# Nanobody variants against the KH domain of heterogeneous nuclear rnp K-like protein 2

The target was the KH domain of heterogeneous nuclear rnp K-like protein 2 from *Lachancea thermotolerans*.

Target sequence: IGNLRLIVSNSQVSSIIGTQGSRIKSLIEKHGVKVVASKNFLPDSQDRVVEIQGFPGAIASCLVDI

Starting nanobody (VHH), numbered sequentially rather than by an antibody scheme: DVQLVESGGGLVQAGGSLRVSCAASGRTIDDYDIGWFRQAPGKEREFVAAITSEYGIIYYADSVKGRFTISRDSAKNTVYLQMNSLKPEDTAVYYCAANISTIFFGPHEPSDYDYWGQGTQVTVSS

All structures and binding effects described here were computed, and none was measured.

## CDR contacts with the target's helix and strand

The first variant carried Y55F+I100G, in the nanobody's CDR2 and CDR3 respectively. The starting design could not be placed reliably on the target, so neither original residue had assignable contacts. Set against that design, the variant showed superior predicted binding and became the parent.

F55 lay against target helix residues V13 and I17, while G100 only grazed target K39. Removing the tyrosine hydroxyl may have suited this nonpolar patch, and glycine may have let CDR3 bend more freely, but the two effects were not separated.

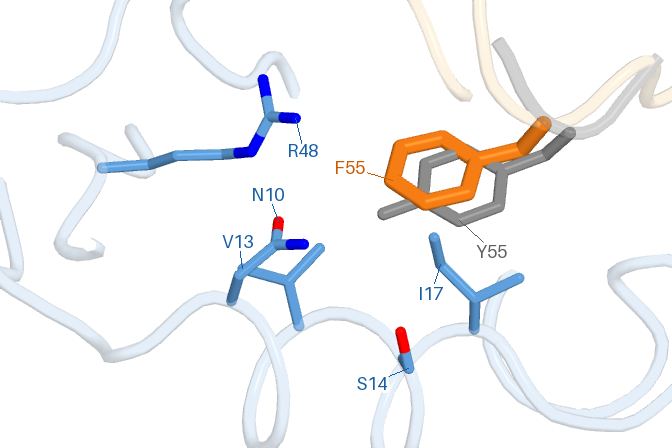
Y55F beside target N10, V13, S14, I17 and R48, with the old side chain in gray, the new one in orange and target residues in blue. Each close-up shows one of several predicted models, with close polar atoms joined by dashes; the description keeps to bonds found in a majority of the models.

D31L+T102Y+F104V combined one CDR1 mutation with two in CDR3. In the parent, D31 had marginal contact with target K39, T102 formed a backbone hydrogen bond with that lysine, and F104 rested on target V36. Here the mutations raised predicted binding sharply, and all three were carried forward.

Y102 spread across target strand residues V36, A37 and S38, V104 maintained the V36 contact, and L31 remained peripheral. Binder E109 also gained a salt bridge to target K34. A broad ring at 102 and a compact side chain at 104 plausibly fitted the strand better, although no single mutation could be credited.

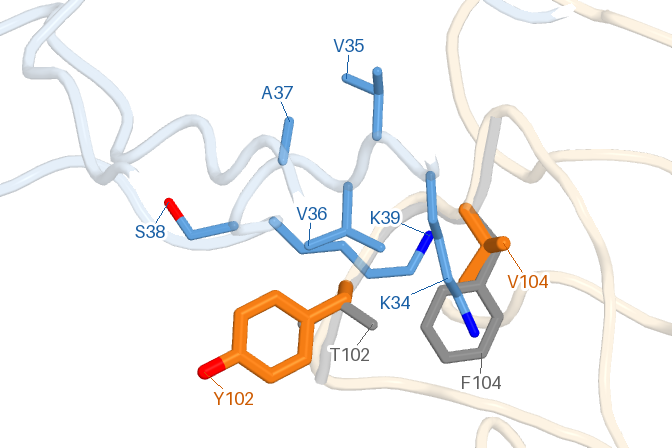
T102Y and F104V alongside target residues K34 through K39.

## The region around target K39 and V36

D33R+E54D+S101D altered a polar contact in each CDR. Binder D33 and E54 had formed salt bridges with target K39 and R48 respectively, and the backbone of S101 had been hydrogen-bonded to that of K39. Predicted affinity was greatly diminished relative to the parent, which was kept.

The variant had no reliable bound position. Arginine at 33 would have put a positive charge next to a lysine, and the shorter aspartate at 54 might not have reached its partner. Either could have contributed, as could the added charge at 101.

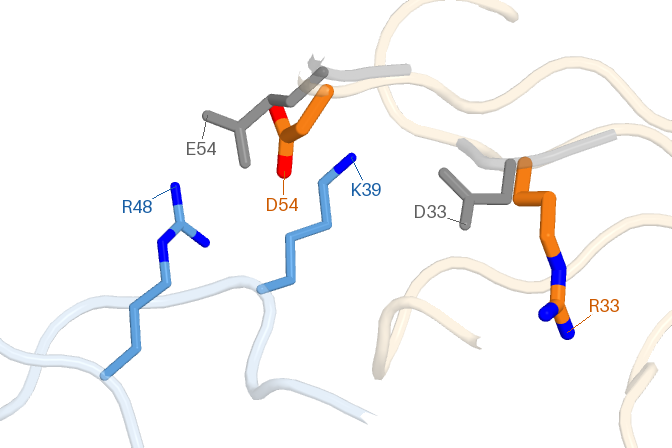
E54D and D33R, drawn with target K39 and R48.

Y102G+V104M replaced the CDR3 tyrosine that covered target V36 to S38 and the valine that sat on V36. The pair was evaluated for its effect on predicted binding, and the result was strongly unfavorable.

Both new residues made only faint contact with the strand. Binder D33, S53 and S101 lost their polar links to target K39, although L31 and G100 gained backbone hydrogen bonds to it. Removing the ring probably cost contact surface and loosened the loop, and flexible methionine may have fitted less snugly than valine.

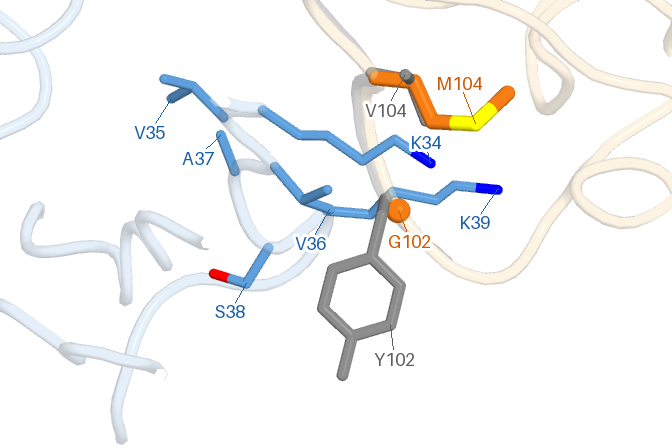
Y102G and V104M with the target segment from K34 to K39.

## CDR2 and the helical face

I57D changed a CDR2 isoleucine that lay against target I17 and G21. Compared with the parent, this variant was predicted to be a much weaker binder.

D57 held no persistent contact with the target. The effect spread along CDR2: binder E54 lost its salt bridge to target R48, and I58 and Y59 both disengaged from target K25. This single mutation suggested that the site needed a nonpolar side chain, since a carboxylate would give up water there without finding a compensating partner.

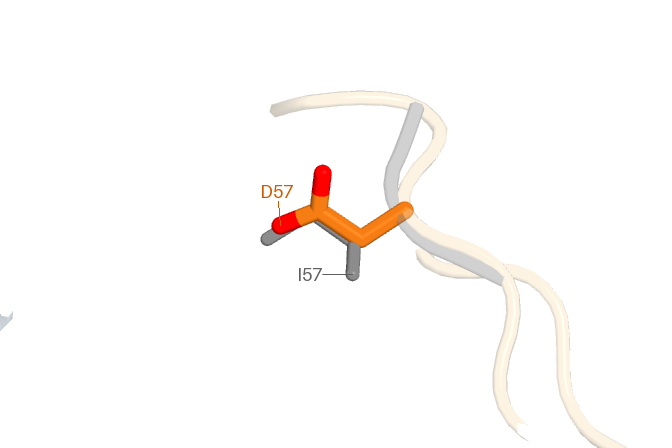
I57D, with the old binder superimposed on the new pose and no target residue near enough to be drawn.

Y59F removed the hydroxyl from a CDR2 tyrosine that leaned on target K25. The model suggested that this left affinity higher than before, and the variant became the parent.

F59 preserved the K25 contact, and the contacts offered no clear explanation for the gain. An aromatic ring can lie along the aliphatic part of a lysine, and the hydroxyl was apparently unnecessary for this.

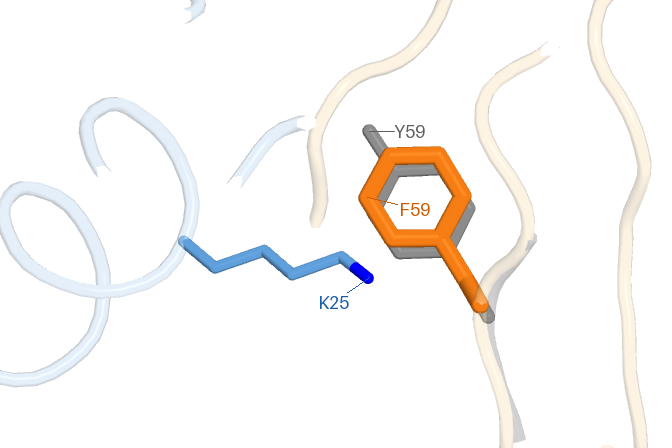
Y59F next to target K25.

## CDR3 near target K34 and V36

V104W enlarged the CDR3 residue resting on target V36. When the variant was set against the parent, its predicted binding proved far inferior.

W104 reached target K34 as well as V36, and binder I103 gained contact with target K39. However, binder S101 and P107 lost their backbone hydrogen bonds to target K39 and K34 respectively. The bulky indole probably displaced the loop from the strand, consistent with the poorer predictions for designs carrying phenylalanine or methionine here.

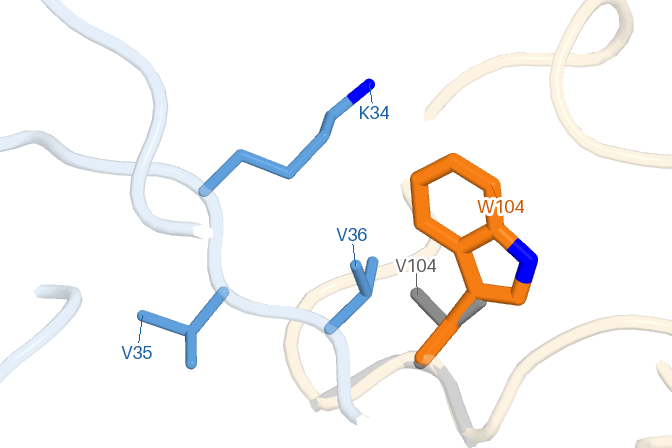
V104W with target K34, V35 and V36.

E109R+D112I replaced two acidic CDR3 residues, each of which formed a salt bridge with target K34. Together, these mutations lowered predicted binding substantially.

R109 had no stable target contact, and I112 merely brushed target K34 and V36. Binder P107 lost its backbone hydrogen bond to K34, while Y102 gained one to target K39. The likely cause was the removal of negative charge around K34, compounded by the added arginine, though the contribution of each position remained unresolved.

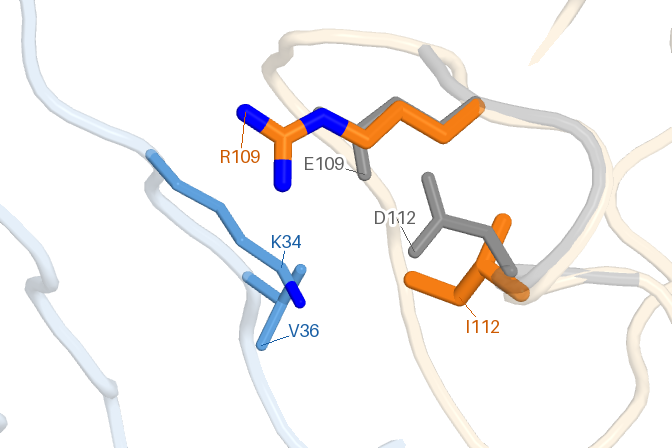
D112I and E109R, shown with target K34 and V36.

## Contacts with target K25, K34 and K39

D33E+I58G+F59L spanned CDR1 and CDR2. D33 had been paired with target K39, while I58 formed a backbone hydrogen bond to target K25 and F59 lay along that lysine. The variant's predicted affinity fell below that of the parent.

E33 retained the salt bridge and also lay against K39, but G58 and L59 no longer held the target. Binder E109 lost its salt bridge to target K34, and binder D62 came close to the similarly charged target E29. Because the acid at 33 still found its partner, the loss more plausibly arose in CDR2, from added flexibility or the missing ring.

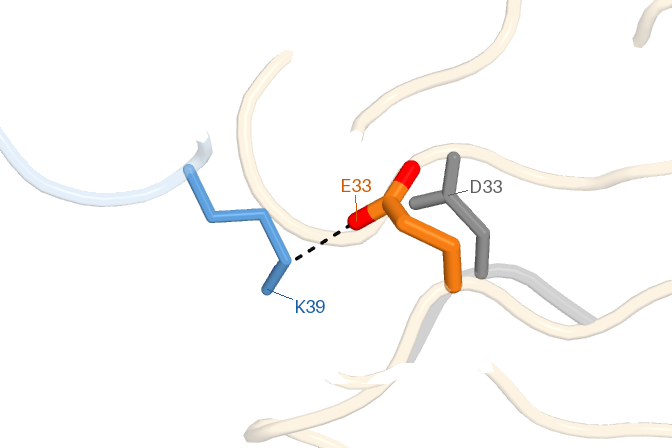
D33E beside target K39.

N99G+F105L+E109M lay entirely within CDR3. N99 had scarcely contacted target K39, and E109 had paired with target K34. F105 had nestled among target I17, I24, V35, V36 and A37, with its backbone hydrogen-bonded to that of V35. The predicted effect on binding was judged unfavorable.

L105 kept the hydrogen bond and the contacts with I17, I24 and V35, but not those with V36 and A37. M109 only skimmed K34, and G99 stayed marginal. Around K39, binder D33 and S53 lost their polar links while G100 and I103 gained contacts. Poorer filling of the hydrophobic site and the missing salt bridges were both reasonable explanations.

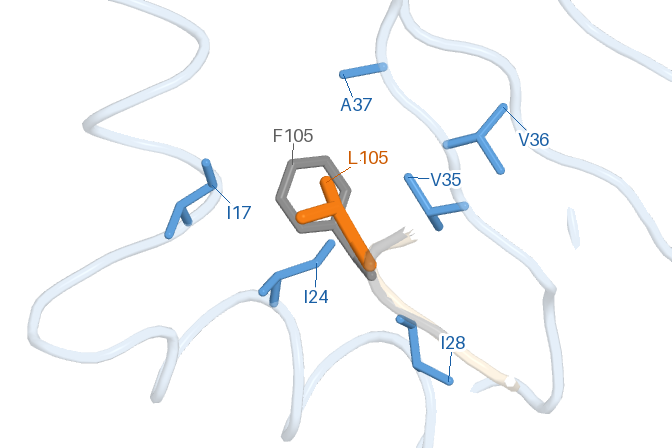
F105L among target I17, I24, I28, V35, V36 and A37.

S101Q lengthened the CDR3 residue whose backbone was hydrogen-bonded to that of target K39. Set against the parent, the variant was modelled as a stronger binder, and the mutation was adopted.

Q101 maintained the same hydrogen bond. Binder E54 switched its salt bridge from target R48 to K39, and F55 extended its contact to target S14. Since the glutamine added no contact of its own, the benefit may have come indirectly, through a small adjustment of CDR2.

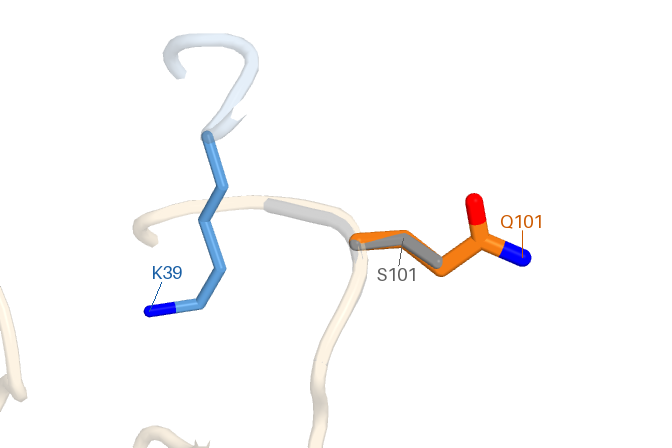
S101Q with target K39.

## Binder positions facing target K34 and the helices

G100S+P107S introduced two serines into CDR3. G100 had been at the fringe of target K39, while P107 had both lain against target K34 and formed a backbone hydrogen bond to it. The calculations put affinity far lower than before.

S100 stayed peripheral, and S107 kept the hydrogen bond without the close side-chain contact. Binder G106 lost its backbone pairing with target V35, and binder F105 and F55 withdrew from target A37 and S14 respectively. Proline restricts backbone motion whereas glycine permits unusual angles, so either mutation could have disturbed the loop.

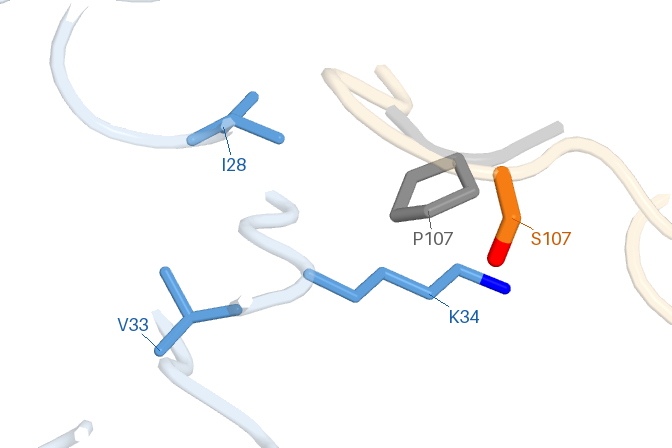
P107S near target I28, V33 and K34.

F59E placed an acid at the CDR2 position where phenylalanine lay along target K25. In comparison with the parent, its computed binding was inferior.

E59 made only slight contact with K25 and formed no salt bridge, despite the complementary charge. Binder E54 reverted from target K39 to R48, and I103 gained contact with K39. Together with the tyrosine and leucine variants, this suggested that the site favored a flat, nonpolar ring.

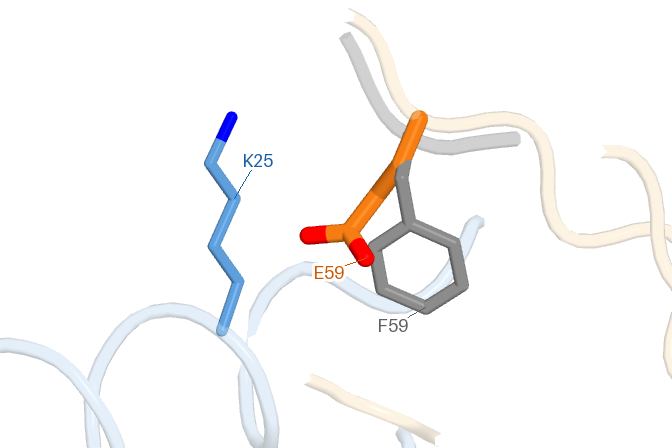
F59E and target K25.

I57L+P107A changed the CDR2 isoleucine touching target I17 and the CDR3 proline engaging target K34. This combination reduced predicted binding.

L57 still contacted I17. A107 had little contact with K34 and no hydrogen bond to it, and binder G106 lost its backbone pairing with target V35. These losses pointed toward the proline replacement, although a cost from leucine's different branching could not be excluded.

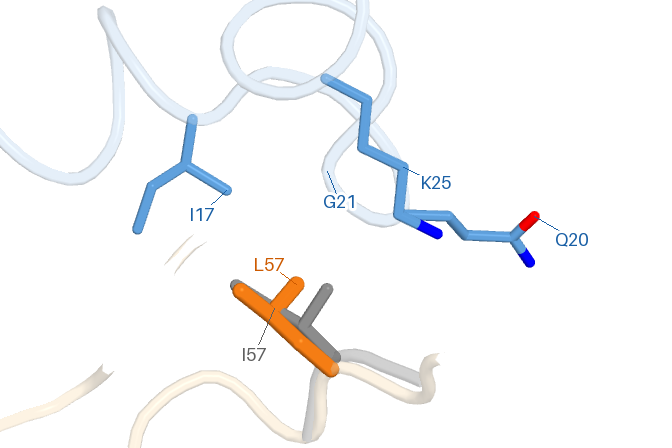
I57L with target I17, Q20, G21 and K25.

P107L exchanged only the proline that rested on and hydrogen-bonded to target K34. Predicted affinity dropped far below the parent's.

L107 retained the backbone hydrogen bond but did not reproduce the close side-chain contact. Farther away, binder D33 sat less closely against target K39, E54 moved from K39 to R48, and F55 left target S14, while I103 gained contact with K39. A nonpolar side chain alone was apparently insufficient, which implicated the shape or rigidity of the proline ring.

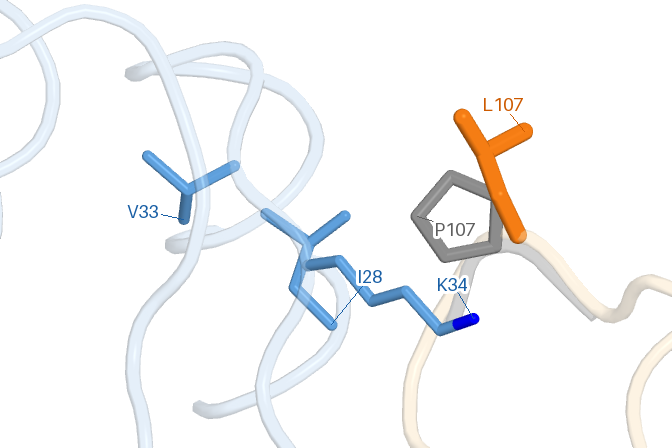
P107L, drawn with target I28, V33 and K34.

P107Q put a flexible polar side chain at the same position facing target K34. Its effect on modelled binding was unfavorable, and the parent was retained.

Q107 only grazed K34, and binder G106 lost its backbone bond to target V35, although I103 gained contact with target K39. Serine, alanine, leucine and glutamine all failed to match proline's fit against K34. The backbone hydrogen bond did not explain the size of the predicted losses, which were larger in the variants that kept it.

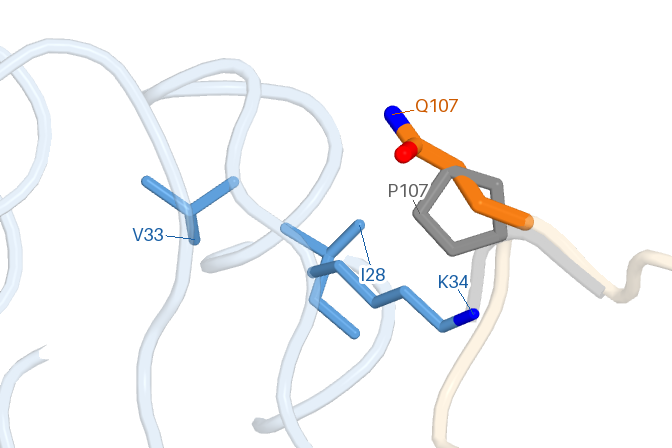
P107Q alongside target I28, V33 and K34.

## The complex and the target's preferences

The best design overall carried D31L+Y55F+Y59F+I100G+S101Q+T102Y+F104V. It had a confidently modelled interface and was predicted to bind far better than the starting nanobody.

Final sequence: DVQLVESGGGLVQAGGSLRVSCAASGRTIDLYDIGWFRQAPGKEREFVAAITSEFGIIFYADSVKGRFTISRDSAKNTVYLQMNSLKPEDTAVYYCAANGQYIVFGPHEPSDYDYWGQGTQVTVSS

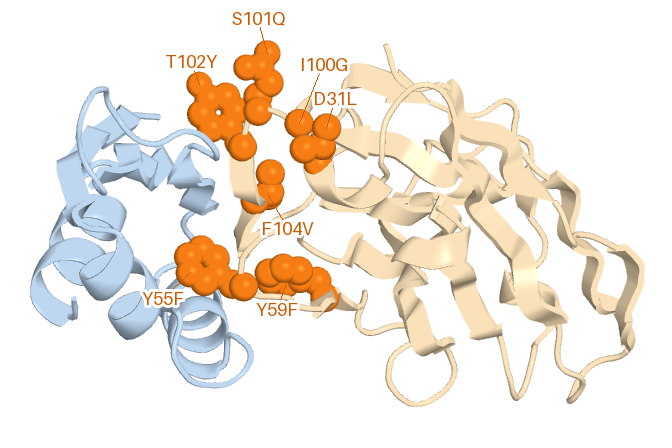
The whole final complex, with the target in pale blue, the binder in pale orange and side chains that differ from the start as orange spheres.

The predictions favored a CDR3 running along the target's strand, with the backbones of binder Q101, I103, F105 and G106 hydrogen-bonded to target K39, A37 and V35. Binder F105 filled the hydrophobic site between that strand and target I17 and I24. The preferred designs had tyrosine at 102 and a compact valine at 104, both over target V36, and proline at 107 against target K34.

On the helical face, the predictions favored nonpolar CDR2 side chains: F55 on target V13, S14 and I17, I57 on target I17, and F59 along target K25. Acids suited the target's other two interface lysines. Binder D33 and E54 paired with K39, supported by a hydrogen bond from S53, and D112 paired with K34. The salt bridge from binder E109 was not evident in the final model.

Single mutations argued against acids at binder positions 57 and 59, tryptophan at 104, and replacement of P107. Combined mutations argued, less directly, against removing the acids facing target K34 and K39 or shrinking the aromatic residues at binder positions 102 and 105.